# A nanobody against an ACT domain-containing protein

The target is an ACT domain-containing protein from a Nitrospiraceae bacterium, and the sequence used here may be just one domain of it.

Target sequence: MVVASGYIEVNGRHNVGKILNELKIRSIGIDDISEDRIMFLMERENIDVIKSEIGLLKSIGDVRNVHLTYYSNEER

The site centres on a strand running from G29 to S34. It also takes in strand residues V3 and L41 to E43, helix residues L20, N21 and K24, and loop residues S27 and I28. The binder is a 113-residue nanobody, numbered sequentially along its chain rather than by an antibody scheme.

Starting binder: QVQLVESGGGLVQPGRSLRLSCAASGYDISLYRSAWYRQAPGKQRELVASITAFGRTNYADSVKGRFTISRDNGKNTVYLQMNSLKPEDTAVYYCNVGRSAYWGQGTQVTVSS

The predicted pose of the binder on its target:
């Protein structure tokens, strides 16, 4: 199990709700919402799955950027 | 319209226990970080306990071993079990979801002889 945190920069605050729905569908946790940023938390089998999901998030419309801030494979 | 309603506060003697509840309505909090903060008169608001979307908990050093945060996603409710209460635990306790997003109005806890 790997736990990762990061944030999403959204194009326009009015699009934050749409992006939150995408995170919910993907079972991604939400730590904070501030203006046009969403601070997220992921828990997945390994870092390769996390990297793949980060890539998919970057392809979502109105996502400006996705940043991985921290991860650890010792979180149980 | 999202509402967080705290309950369970009151006046108790030192050494006693209280359980705070924070019921969320109008919003599913299951994938959000939840937390309890407190603010005593003349002091800054401080984090007491937090729980992540995946159940990981953190505690202020002053409450470790005495307080337990938990969440019941079926009831859309966050709890704070406060054991072995001390006078320095006296404060208004606030429920928080999503760090910057949602706050309850607070419930008073008073620990006094």
């Amino acid at each position: 199990m790997v736990v990762a945190s990061g944030y999403i920069e959204v194009n326009g605050r009015h699009n934050v709700g749409k992006i939150l729905n995408e995170l919910k569908i993907r079972s991604i946790g939400i730590d904070d919402i501030s203006e046009d940023r969403i601070m997220f938390l992921m828990e997945r089998e390994n870092i390769d799955v996390i990297k793949s999901e980060i890539g998919l998030l970057k392809s979502i419309g109105d996502v400006r950027n996705v940043h991985l801030t921290y991860y650890s494979n010792e979180e149980r | 319209q999202v509402q967080l309603v705290e309950s369970g506060g009151g006046l108790v003697q030192p050494g006693r226990s209280l359980r705070l509840s924070c019921a969320a309505s109008g919003y599913d909090i299951s994938l959000y970080r939840s937390a309890w903060y407190r603010q005593a008169p003349g002091k800054q608001r401080e984090l007491v306990a937090s729980i992540t979307a995946f159940g990981r908990t953190n505690y202020a050093d002053s409450v470790k071993g005495r307080f337990t945060i938990s969440r019941d996603n079926g009831k859309n409710t966050v709890y704070l079990q406060m054991n072995s209460l001390k006078p320095e635990d006296t404060a208004v306790y606030y429920c928080n979801v999503g760090r910057s997003a949602y706050w309850g109005q607070g419930t008073q806890v008073t620990v006094s002889s």

Its three binding loops, CDR1 to CDR3, all reach the site. In CDR1, L31 and R33 form backbone hydrogen bonds with the target's I30. CDR2 lies over the target's L41 to E43, and CDR3 meets the target's D32.

Every structure here, and every gain, loss or tie in binding, is a computational estimate rather than a measurement. Each variant makes one substitution in the parent sequence, meaning the best design so far, and is compared with it.

## CDR3 and CDR2 over the target's strands

S100G removes the side chain of a CDR3 serine that hydrogen-bonds to the target's D32 through both its side chain and its backbone. The prediction is a large drop in binding. The variant has no reliable placement on the target, so its contacts cannot be read. Losing the hydroxyl and making the loop more flexible may both contribute.

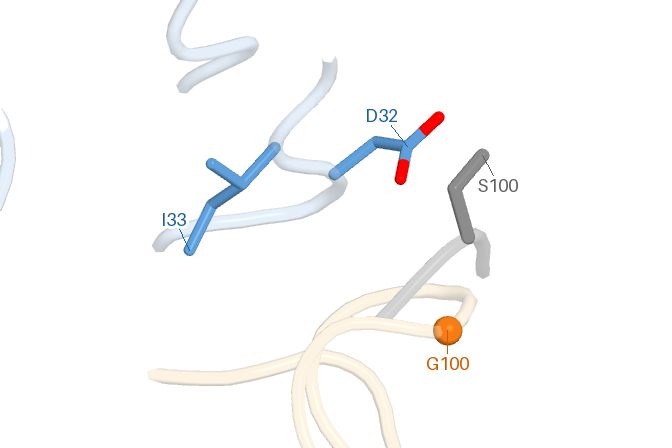
S100G near the target's D32 and I33, with the old side chain in gray, the new one in orange and target residues in blue. Throughout, dashed lines are the polar contacts of just the one model drawn; the discussion ignores those that don't recur across predictions.

S100K replaces the same hydrogen-bonding serine with a long, positively charged lysine. Once it is in the sequence, affinity is expected to be far lower, and the complex cannot be modelled with confidence. An opposite charge near the target's D32 is apparently not enough, perhaps because lysine cannot reproduce the geometry of a short hydroxyl group.

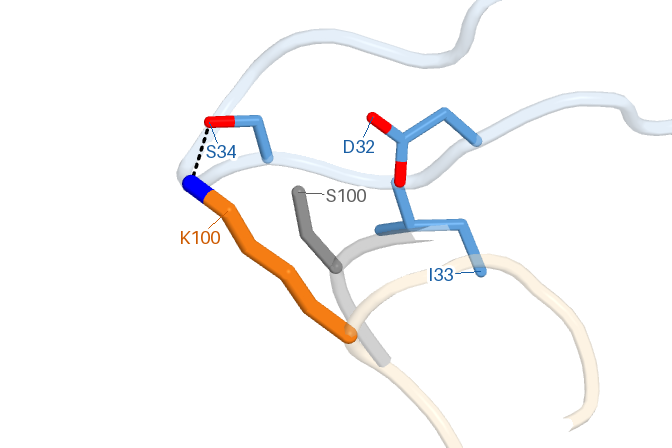
S100K with the target's D32, I33 and S34.

In CDR2, F54W enlarges a ring that rests against the target's G29, L41, M42 and E43. With tryptophan, the modelled binder appears to hold the target much less tightly. No trustworthy arrangement emerges, but the double ring may be too large for the surface that phenylalanine covers.

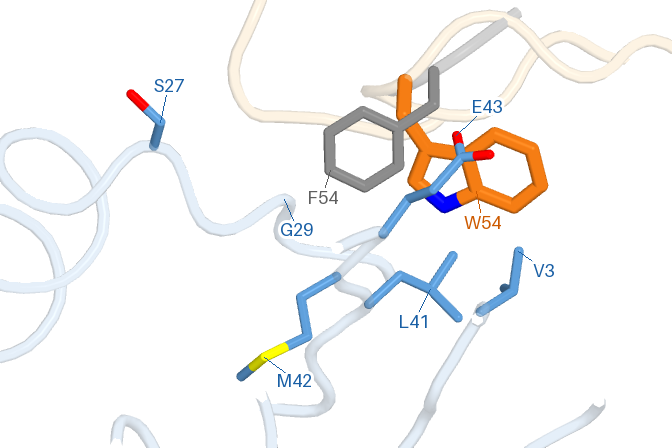
F54W among the target's V3, S27, G29, L41, M42 and E43.

R99Y exchanges a CDR3 arginine lying against the target's D32 for tyrosine. The modelling suggests that this greatly loosens binding relative to the parent sequence, and the binder's position becomes uncertain. In this sequence, the positive charge may help hold CDR3 near the target's acidic D31 and D32.

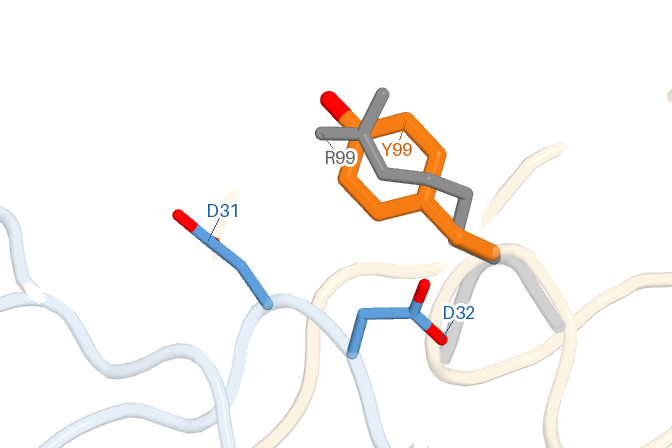
R99Y beside the target's D31 and D32.

S100D puts a carboxylate in place of the serine that hydrogen-bonds to the target's D32. Predicted binding falls sharply, with no dependable model of the complex. Aspartate probably lacks what serine supplies: it is a poor hydrogen-bond donor, and its charge would repel that of D32.

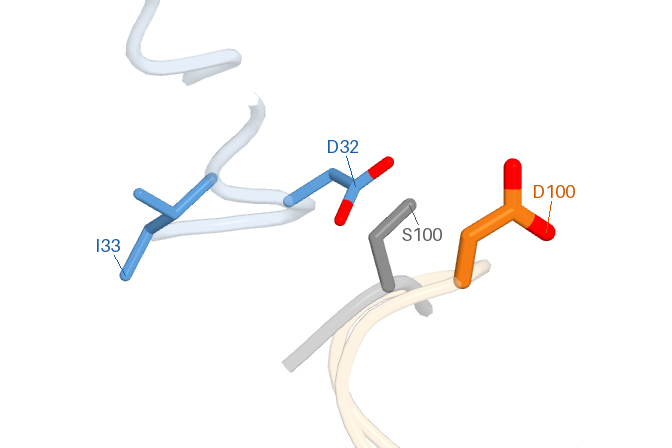
S100D next to the target's D32 and I33.

G98E adds a long acidic side chain to a CDR3 glycine that only grazes the target's D31, D32 and I33. Affinity is computed to be much lower, and the binder finds no convincing fit. Crowding is a plausible cause, as is a negative charge so close to the target's aspartates.

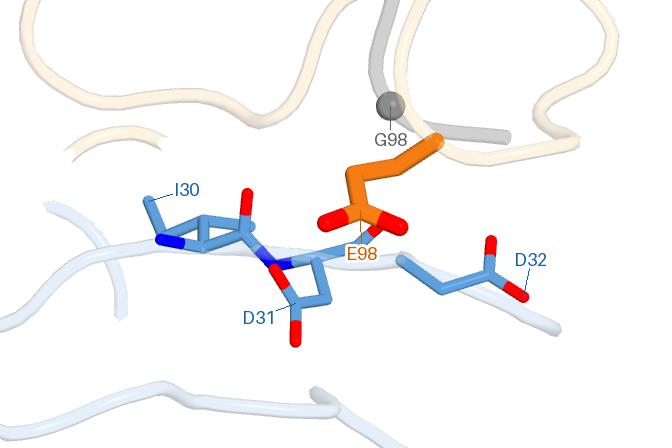
G98E, laid onto the earlier design's pose, with the target's I30, D31 and D32.

F54I swaps the ring covering the target's G29 and L41 to E43 for a smaller, branched hydrocarbon. The binder appears, in the prediction, to bind less tightly, and its contacts are unresolved. Since tryptophan also fares poorly, this patch seems to favor the size and flat shape of phenylalanine over hydrophobicity alone.

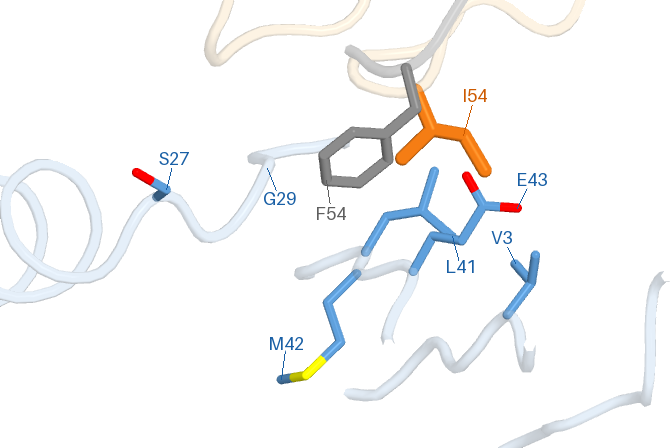
F54I with the target's V3, S27, G29, L41, M42 and E43.

R99H replaces the arginine against the target's D32 with a shorter, mostly neutral ring. The calculation points to far looser binding and leaves the placement in doubt. As with tyrosine, this parent sequence may miss arginine's charge or reach.

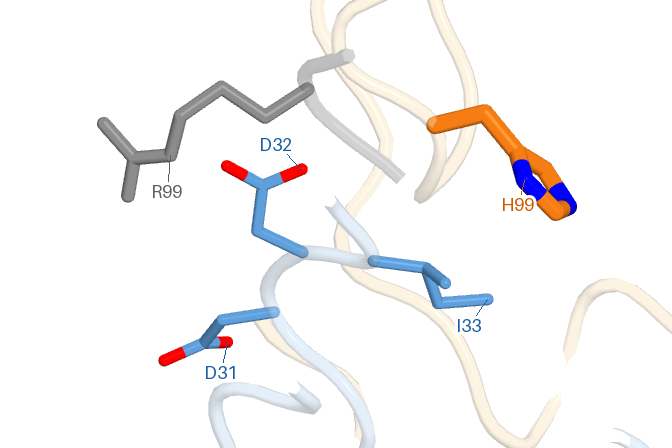
R99H, overlaid on the earlier design's pose, with the target's D31, D32 and I33.

R56N shortens a CDR2 arginine that forms a salt bridge with the target's E43 and touches its V3 and E75. The predicted effect is weaker binding. There is no reliable complex to inspect, but neutral asparagine cannot form a salt bridge, which may explain the loss.

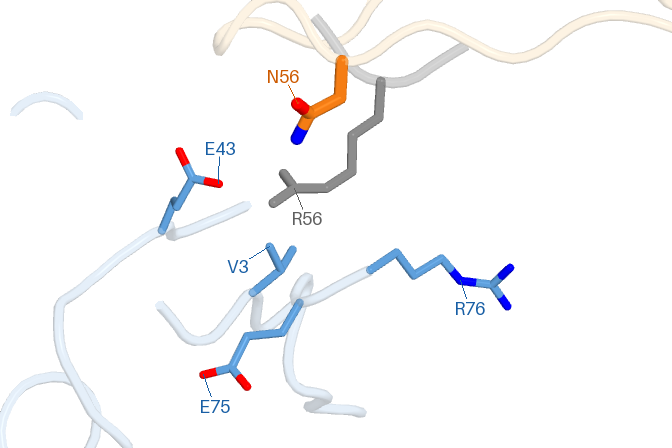
R56N near the target's V3, E43, E75 and R76.

G98Y places a large aromatic side chain where glycine just brushes the target's D31 to I33. With it, affinity is expected to be far lower, and no clear binding arrangement is found. Tyrosine is uncharged, so bulk is the simplest explanation it shares with glutamate. None of the substitutions so far is carried forward.

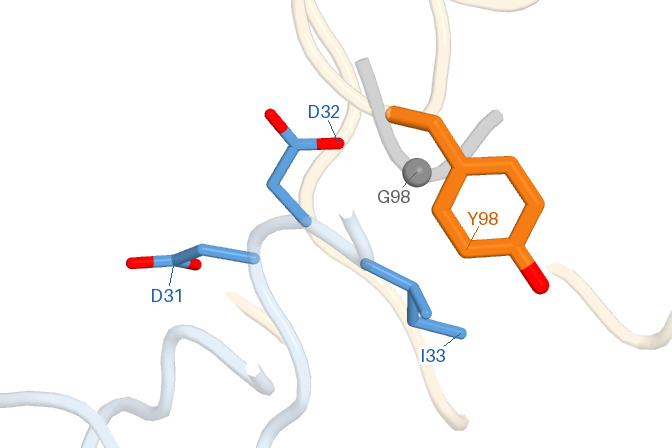
G98Y with the target's D31, D32 and I33.

## CDR1 beside the target's I30

Y32F removes the hydroxyl from a CDR1 tyrosine that leans on the target's I30. The modelled binder appears to bind more tightly. Its F32 keeps the contact with I30 and also reaches the target's I33. A wholly nonpolar ring probably sits more comfortably against these isoleucines, since burying a hydroxyl without a partner costs energy. Y32F joins the parent sequence.

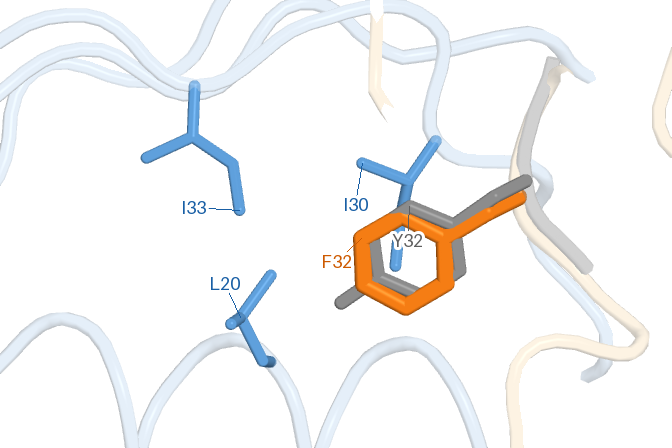
Y32F with the target's L20, I30 and I33.

## CDR3 along the target's D31 to I33

S100T adds a methyl group to the serine that hydrogen-bonds to the target's D32. The modelled complex suggests tighter binding. Threonine preserves both the side-chain and backbone hydrogen bonds and now also nestles against D32. The binder's A101 gains a backbone hydrogen bond to D32, while its R56 loses a salt bridge that the parent sequence makes with the target's E74.

Unlike glycine, lysine and aspartate, threonine retains a short hydroxyl-bearing side chain, which is likely what this position needs. Its branching may also steady an extended backbone. S100T is carried forward alongside Y32F.

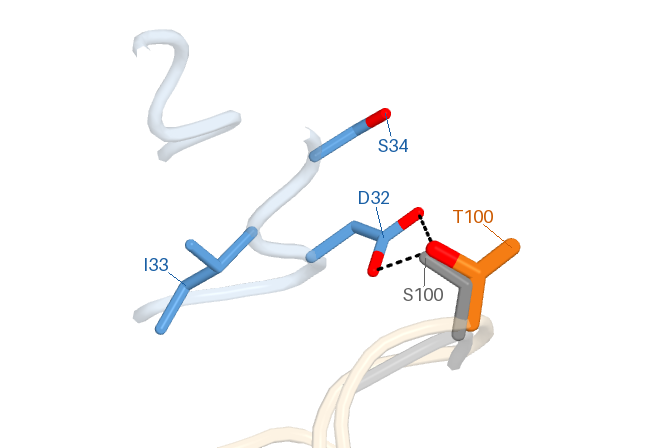
S100T against the target's D32, I33 and S34.

A101F enlarges an alanine that touches the target's I33 and hydrogen-bonds through its backbone to the target's D32. The prediction is reduced binding. F101 still meets I33, but the hydrogen bond is gone. Elsewhere, the binder's Y27 loses a hydrogen bond to the target's N21, its L31 leaves the target's S27, and its R99 loses a backbone hydrogen bond with the target's D31. Such scattered losses suggest that the ring shifts the binder's seating, and alanine stays.

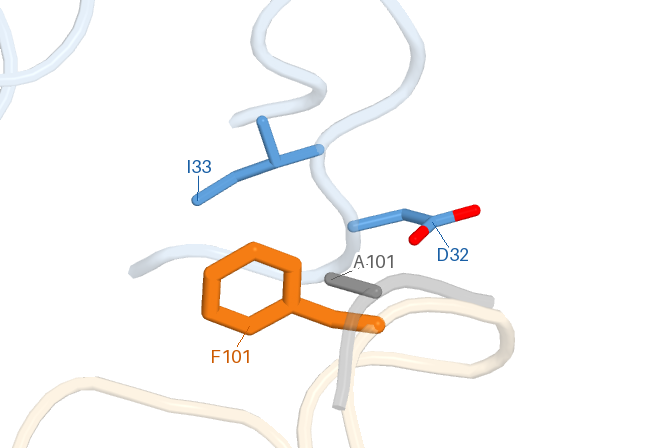
A101F beside the target's D32 and I33.

Y102G strips away a ring that lies against the target's I33. Once glycine is there, computed affinity is much lower. G102 makes no consistent contact with the target. The binder's Y27 now touches I33 and loses its hydrogen bond to the target's N21, and the contacts of binder L31 with target S27 and binder R99 with target D31 also disappear. The tyrosine probably both covers I33 and supports the surrounding loops, and it is retained.

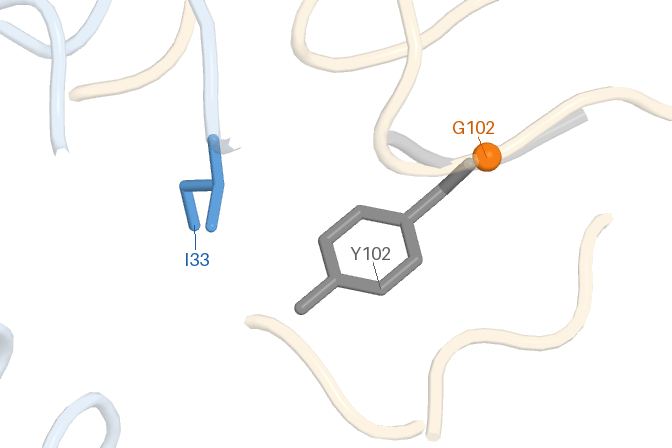
Y102G with the target's I33.

R99Y now enters a parent sequence containing F32 and T100, where the arginine touches the target's D32 and makes a backbone hydrogen bond with its D31. The binder appears to bind about as tightly in the model. Y99 keeps that bond, lies against both aspartates and adds a backbone hydrogen bond to D32. Meanwhile, the binder's D28 and L31 lose contact with the target's K24 and S27, respectively.

The same substitution is very costly in the predictions for the starting binder, so an improved interface may depend less on arginine. A substitution's effect belongs to the sequence in which it is tested. With no gain here, R99 stays.

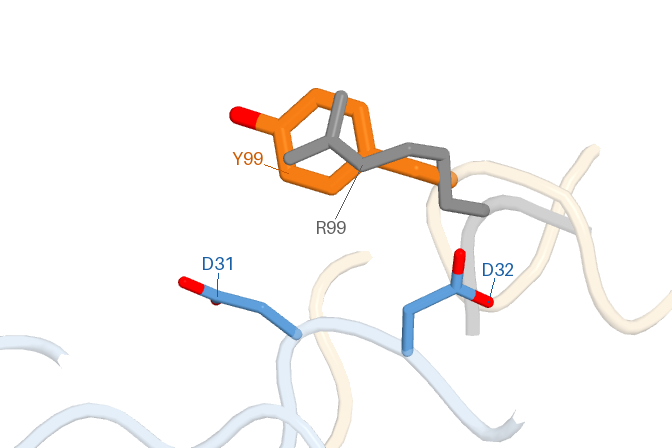
R99Y with the target's D31 and D32.

G98A adds just a methyl group to the glycine that skims the target's D31 to I33. The model suggests that this tightens binding. A98 fits against the target's D32 and I33, and the binder's T100 gains a hydrogen bond to the backbone of I33, although A101 loses its backbone bond to D32. There seems to be a gap that suits a methyl group but not glutamate or tyrosine, though those were tested in the starting binder. G98A joins the parent sequence.

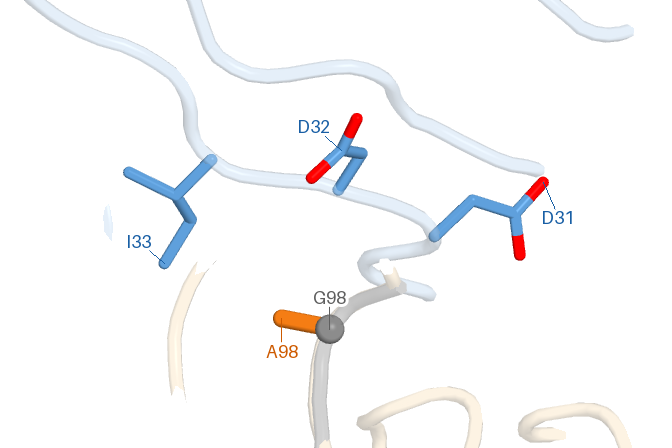
G98A against the target's D31, D32 and I33.

## CDR1 at the isoleucine patch

F32Y restores the hydroxyl to the binder's ring that contacts the target's I30 and I33. Predicted binding is weaker. Y32 touches I30 but no longer I33, mirroring the earlier exchange. The apparent preference for a nonpolar ring therefore persists with A98 and T100 present, and F32 is kept.

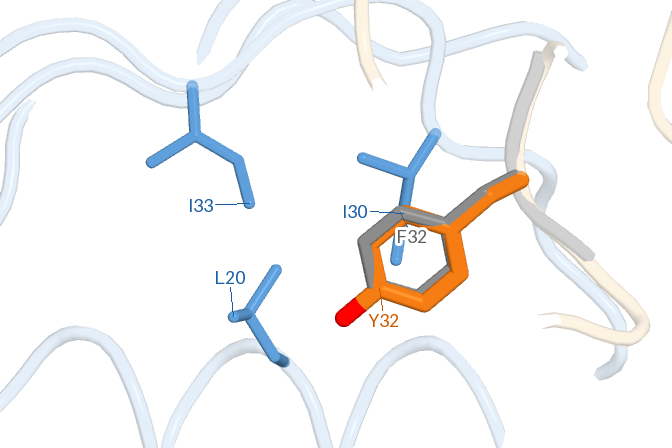
F32Y with the target's L20, I30 and I33.

## What this target wants from a binder

The best design carries Y32F, G98A and S100T. It is predicted to bind far better than the starting binder, with a confidently modelled interface.

Final binder: QVQLVESGGGLVQPGRSLRLSCAASGYDISLFRSAWYRQAPGKQRELVASITAFGRTNYADSVKGRFTISRDNGKNTVYLQMNSLKPEDTAVYYCNVARTAYWGQGTQVTVSS

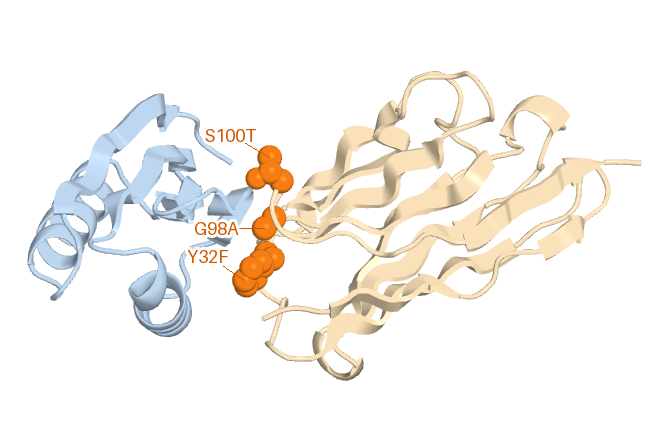
The whole final complex, with the target in pale blue, the binder in pale orange and side chains that differ from the start as orange spheres.

The predictions favor a binder that follows the target's strand from I30 to I33, with backbone hydrogen bonds from binder positions 31, 33, 99 and 100. Around that strand, they favor phenylalanine at binder position 32 against the target's I30 and I33, alanine at 98 against D32 and I33, and tyrosine at 102 over I33. Position 100 does best with a small hydroxyl-bearing side chain facing the target's D32, threonine above serine. Arginine at 99 forms a salt bridge with D32 in the final model, although tyrosine does about as well once F32 and T100 are present.

In CDR2, the predictions favor phenylalanine at 54 over the target's G29 and L41 to E43, and arginine at 56 paired with E43. The binder's Y27 and D28 add a hydrogen bond to the target's N21 and a salt bridge with its K24, but neither position is tested by substitution.

The predictions argue against bulk at binder positions 98 and 101, glycine or a charge at 100, and a hydroxyl on the ring at 32. They also disfavor tryptophan or isoleucine at 54, asparagine at 56, loss of the ring at 102 and, at least in the starting binder, histidine or tyrosine at 99. Each predicted gain comes from a change as small as a hydroxyl or methyl group, refining a fit that is already close.